Q: What is the target, and where does the binder sit?

A: It is a phage tail assembly chaperone-like domain-containing protein from an unclassified Pseudomonas, possibly just one domain of it. The site is mostly helical, with an intervening loop, and faces both helices of a 64-residue minibinder. All structures and effects here come from a prediction model, with nothing measured in a lab.

Q: The target sequence is: MPALVDVADQDDERAADEERYWRDTEIESIKWLRERHRDETEQAQKNTLTVDQYKELLAYIQTLRDWPQLEGFPGAEHRPVAPPWIAEHIRSGH

The starting binder is: DKERKEIIKIAKIIQSITLDILEILEDLKDNADGDDAKKTNDQYVYALDIIDYLDDFIYELQRA

The predicted pose of the binder on its target:
Amino acid sequence: MPALVDVADQDDERAADEERYWRDTEIESIKWLRERHRDETEQAQKNTLTVDQYKELLAYIQTLRDWPQLEGFPGAEHRPVAPPWIAEHIRSGH
Amino acid sequence: DKERKEIIKIAKIIQSITLDILEILEDLKDNADGDDAKKTNDQYVYALDIIDYLDDFIYELQRA
């Protein structure tokens, strides 16, 4: 029995594991924005995110959670796309 | 699992409606003053809590 068949199966499993790891890491890297929005509101401070941005953040997080069930999974080229404003906030480091 | 997927679908709909409420509360917050602003801000926080609970609920259902 050639090991090549087993290697192909392991490559598919590895790709799926890598995409789940990426998804988890992505969620962790942006979740703090949601927590800050709530904290700012509770303290009656001006929110850093607009309500529209907050809604986009929640939608993105849910799409990330759904990633393993989406049609393009586990192809990295089909990953959910972050709202464009997120990179600006990550770079600012608030 | 068909039933769990339906619960998740409904929970996402409720979350979407609550986000619409949040948008209305934001408008009220921007136009309120004094005691009305405080009350509106408290209502906004309640809506955020509903959204957070729904998110946790959906997450736990997807893990199961």

Each mutant is compared with the template, the best design so far. L48, on the binder's second helix, rests against target H37, R38, T41 and Y54. Is L48S predicted to be deleterious to binding?

A: Yes, severely. The model cannot place the mutant reliably. Small, polar serine probably leaves a hydrophobic pocket unfilled.

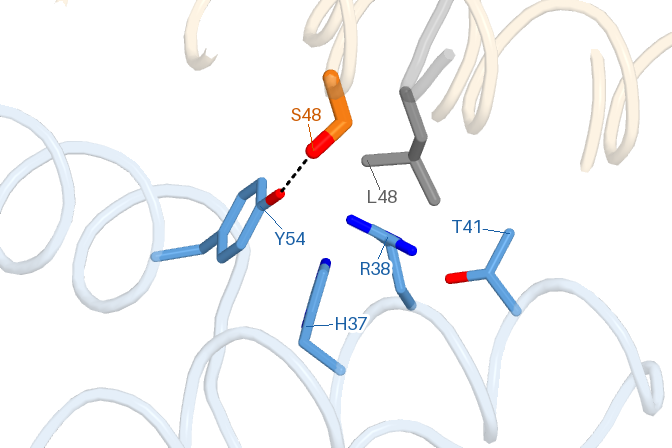
L48S near target H37, R38, T41 and Y54, with the old side chain gray, the new one orange and target residues blue. Here and below, any dashes link polar atoms that lie close in one sampled model; a bond that most other predictions lack is treated as absent in the text.

Q: On the binder's first helix, L19 touches target Y54, K55 and L58, and E26 touches target V51. What happens to predicted affinity with L19E/E26R?

A: It falls steeply, and no dependable complex emerges. Burying a charge at 19 could be costly, but the two substitutions cannot be judged separately.

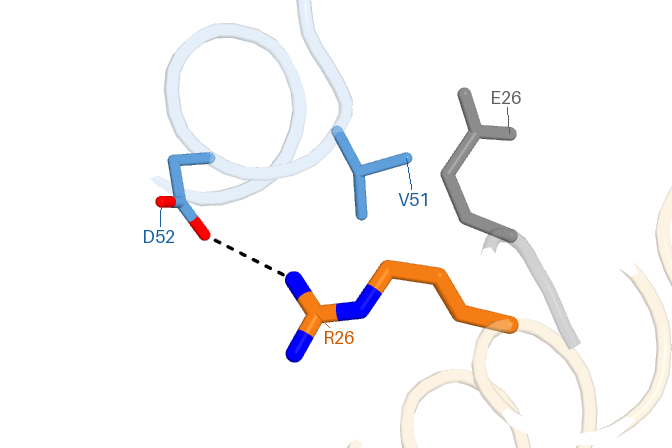
E26R with target V51 and D52.

Q: With L48Y, replacing the leucine beside target H37, R38, T41 and Y54, is modelled binding tightened or loosened?

A: Greatly loosened, by the look of it, with the binder's position left uncertain. Tyrosine may be too bulky for the pocket.

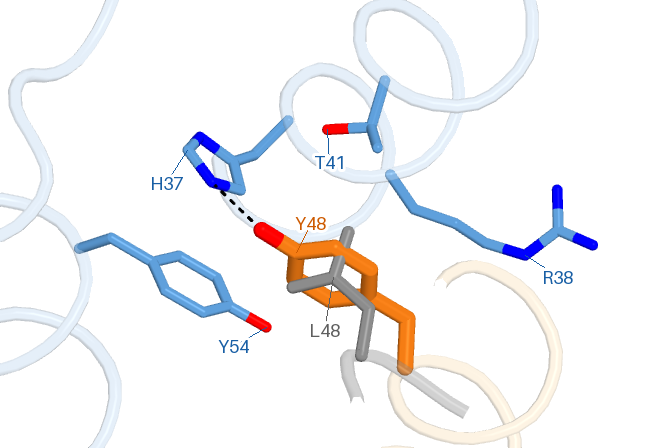
L48Y with target H37, R38, T41 and Y54.

Q: Binder Y59 lies against target R65, while A64, at the binder's tip, has no lasting contact. Is Y59S/A64Q expected to be deleterious?

A: No, it is predicted to be highly advantageous, and becomes the template. S59 stays against target R65 and adds a hydrogen bond to it, while Q64 makes no lasting contact either. That bond might help, but neither substitution can take the credit alone.

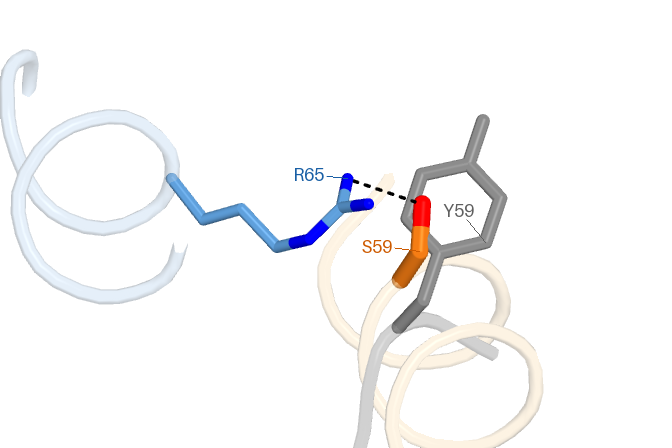
Y59S with target R65.

Q: What happens to computed affinity when S59D replaces that hydrogen-bonding serine?

A: It holds steady, so S59 stays. D59 forms a salt bridge with target R65, perhaps just trading one polar interaction for another of similar worth.

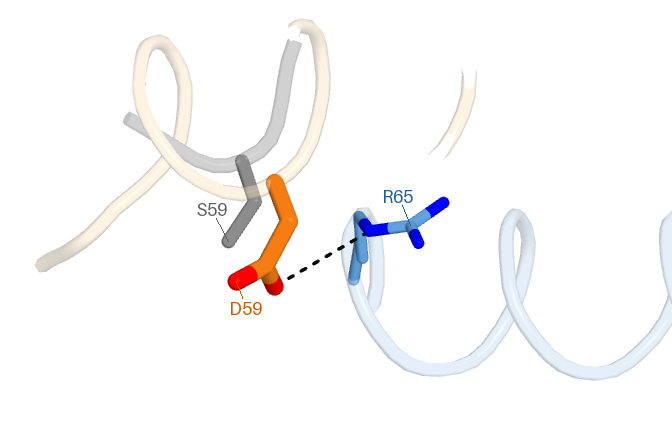
S59D with target R65.

Q: In this template, binder L48 contacts target H37, R38 and Y54. Does L48F tighten or loosen predicted binding?

A: It appears to loosen it drastically, leaving no trustworthy binding mode. With serine and both aromatics faring badly, the pocket seems to need leucine's size and shape as well as its hydrophobicity.

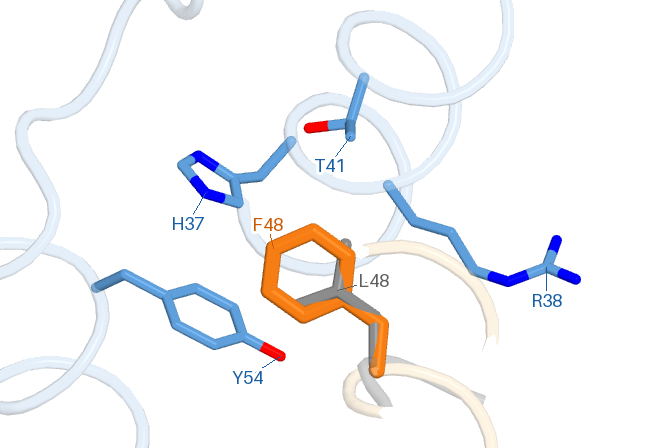
L48F with target H37, R38, T41 and Y54.

Q: Binder L19 now leans on target Y54 and L58. Is L19W deleterious in the model?

A: Yes, strongly. The prediction settles on no convincing arrangement, possibly because tryptophan's double ring is too large for the space.

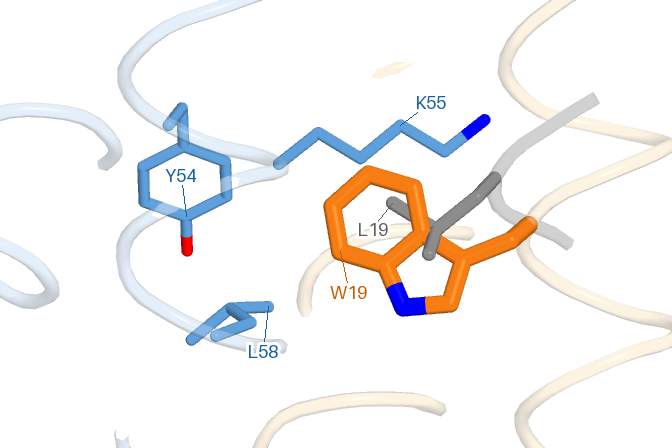
L19W with target Y54, K55 and L58.

Q: I51, on the binder's second helix, meets target L58. What happens to predicted affinity with I51A?

A: It drops sharply. A51 only grazes target Y54 and L58, and binder L19 also loses contact with target L58. New salt bridges from binder D56 to target K31 and R34 do not compensate. Isoleucine probably helps hold the hydrophobic center together.

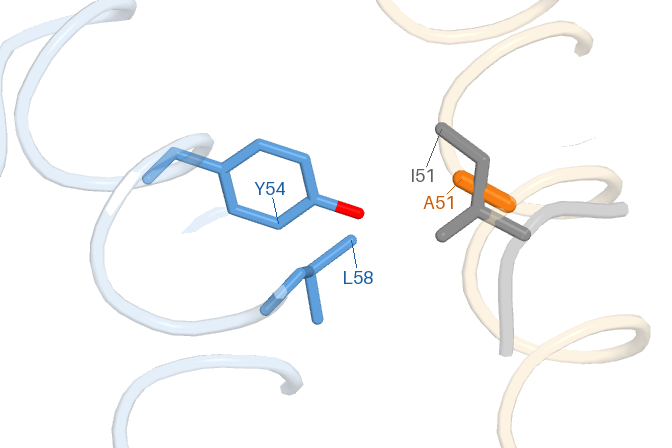
I51A with target Y54 and L58.

Q: With L19F, again at the leucine touching target Y54 and L58, is modelled binding tightened or loosened?

A: Tightened, by the look of it, and this becomes the template. F19 contacts target Y54, K55 and L58, while binder L22 and E23 reach target V51, although binder K12 loses its salt bridge to target D66. A single nonpolar ring plausibly fills the space better than leucine without tryptophan's bulk.

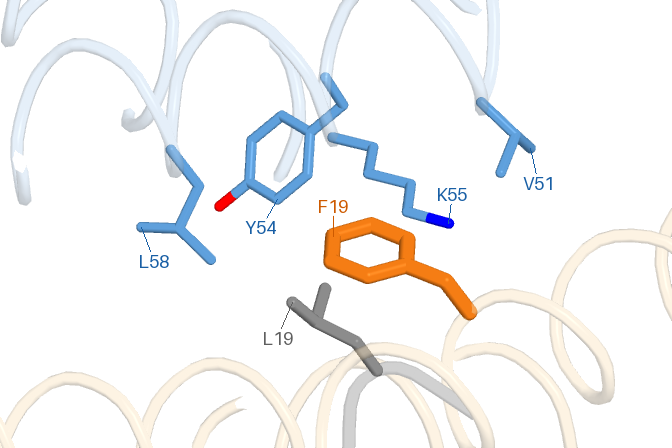
L19F with target V51, Y54, K55 and L58.

Q: Binder V45 sits against target T41 and E42, and S59 against target R65. Is V45I/S59Y predicted to be deleterious?

A: No, it is neutral, and the template stands. I45 only brushes target R38, T41 and E42, and Y59 lies along target R65. Restoring tyrosine at no net cost casts doubt on serine as the source of the earlier gain, though I45 could mask an effect.

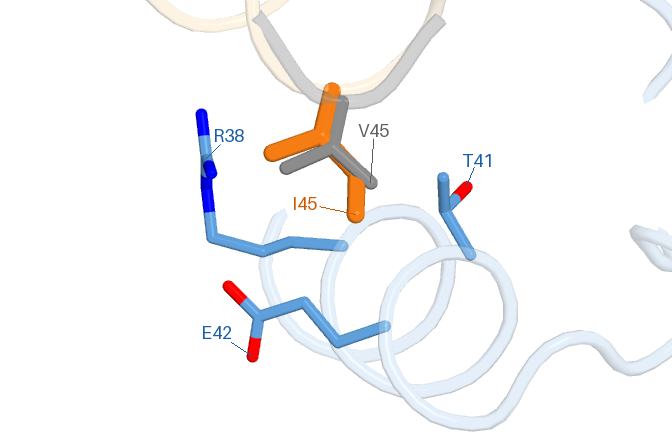
V45I with target R38, T41 and E42.

Q: Binder Y44 touches target T41. Binder D52 forms salt bridges with target R34 and R38 and a hydrogen bond with target Y54. What happens to computed affinity with Y44H/D52N?

A: It holds steady, and neither substitution is kept. H44 still touches target T41, and N52 hydrogen-bonds to target R34 and Y54. Those bonds, along with new salt bridges from binder D56 to target K31 and R34, may make up for the lost charge.

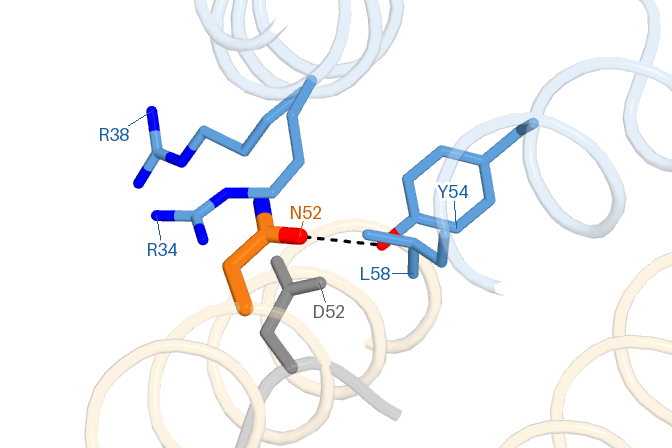
D52N with target R34, R38, Y54 and L58.

Q: Does V45A, at the valine next to target T41 and E42, tighten or loosen predicted binding?

A: It seems to tighten it, giving a new template. A45 hardly reaches target T41, but binder E26 gains contact with target V51, and binder K29 and Y44 gain hydrogen bonds to target N47 and H37, respectively. A smaller side chain may let neighboring residues settle closer.

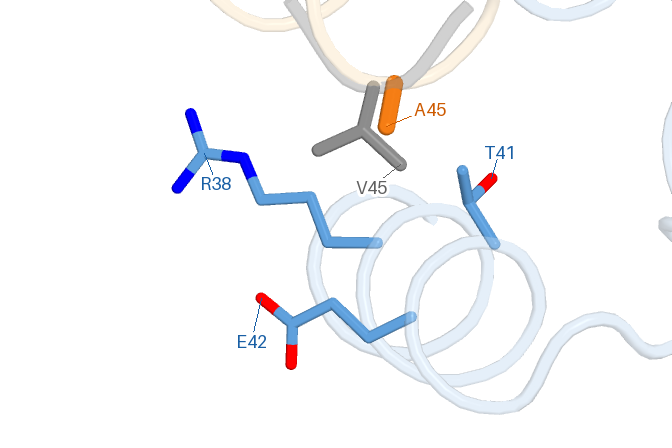
V45A with target R38, T41 and E42.

Q: D30, on the binder's first helix, forms a salt bridge with target K46 in the loop. Is D30Y expected to be deleterious?

A: Yes, it is predicted to be deleterious. Y30 rests against target K46, but the ring presumably cannot replace the charge pairing. A distant hydrogen bond from binder Q62 to target D66 also disappears.

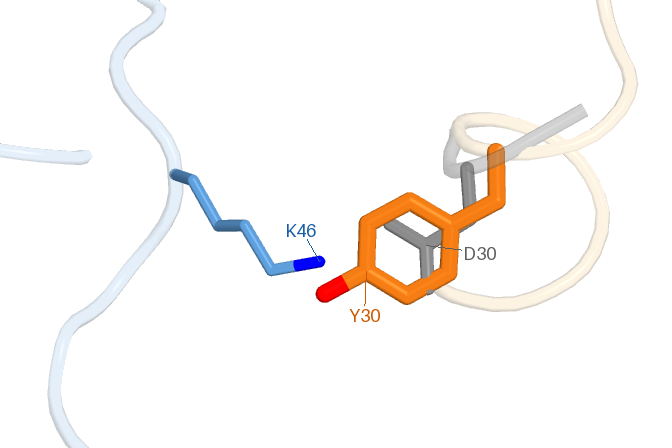
D30Y with target K46.

Q: Binder Y44 now hydrogen-bonds to target H37 and N47 and touches target T41 and V51. What happens to modelled affinity with Y44F?

A: It is essentially unchanged, so Y44 stays. F44 loses both hydrogen bonds but contacts target H37, T41 and V51. Together with the histidine mutant, this suggests that the hydroxyl is dispensable and a ring suffices.

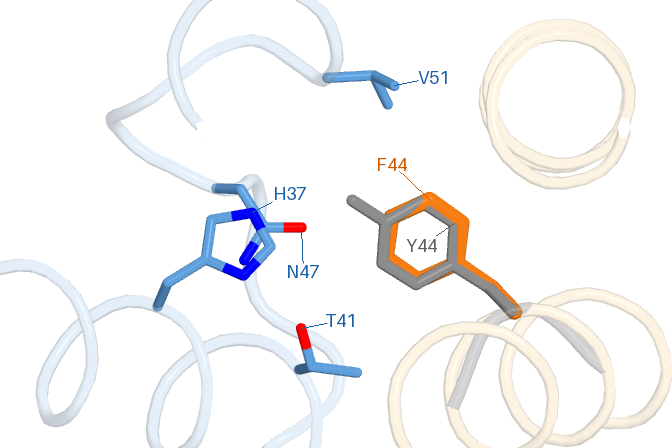
Y44F with target H37, T41, N47 and V51.

Q: Binder E26 lies against target V51. With E26F, is predicted binding tightened or loosened?

A: Much loosened, by the look of it. F26 still touches target V51, but binder K29 and Y44 both lose their hydrogen bonds to target N47. The ring may disturb the fit against the loop, even though its valine neighbor is hydrophobic.

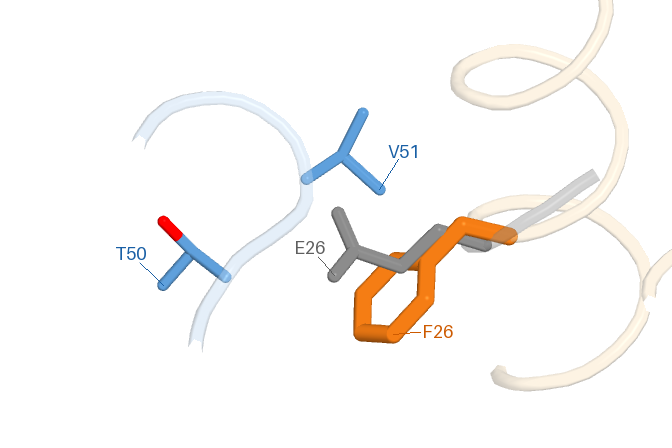
E26F with target T50 and V51.

Q: Binder Q15 hydrogen-bonds to target Q62, and F19 contacts target Y54, K55 and L58. Is Q15G/F19Y deleterious in the model?

A: Yes, heavily, and no reliable complex is predicted. Glycine removes a hydrogen-bonding side chain and can destabilize a helix, while tyrosine brings a hydroxyl into a largely nonpolar patch. Either or both could be responsible.

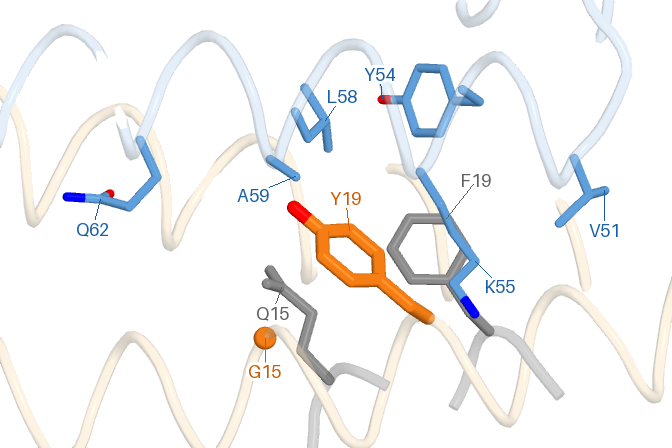
Q15G/F19Y with target V51, Y54, K55, L58, A59 and Q62.

Q: Which design is best overall?

A: The one carrying L19F/V45A/Y59S/A64Q. It is predicted to bind far better than the starting binder, with a confidently modelled interface.

Its sequence is: DKERKEIIKIAKIIQSITFDILEILEDLKDNADGDDAKKTNDQYAYALDIIDYLDDFISELQRQ

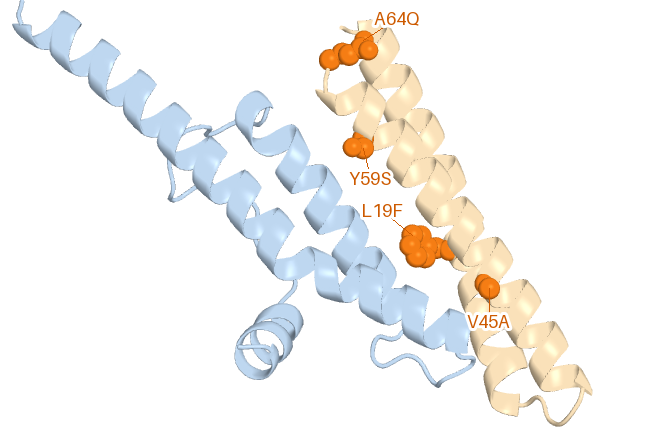
The final complex, with the target pale blue, the binder pale orange and side chains that differ from the start shown as orange spheres.

Q: What does this target want from a binder?

A: The predictions favor a closely fitted hydrophobic center around target Y54 and L58: leucine at binder position 48, phenylalanine at 19 and isoleucine at 51. They argue against serine or aromatics at 48, tryptophan at 19 and alanine at 51. Glutamate and tyrosine at 19 are also suspect, though each appears only alongside another substitution.

Near the target's loop, they favor a small alanine at binder 45, an aspartate at 30 to pair with target K46, and glutamate at 26, with aromatics best avoided at 26 and 30. Binder 44 accepts several rings, and 59 accepts serine, aspartate and perhaps tyrosine. The best model also pairs binder D52 and D55 with the target's arginines, R34, R38 and R65, although the charge at 52 may be optional and 55 is never varied. S59 and Q64 are favored as a pair, with the source of their benefit unresolved.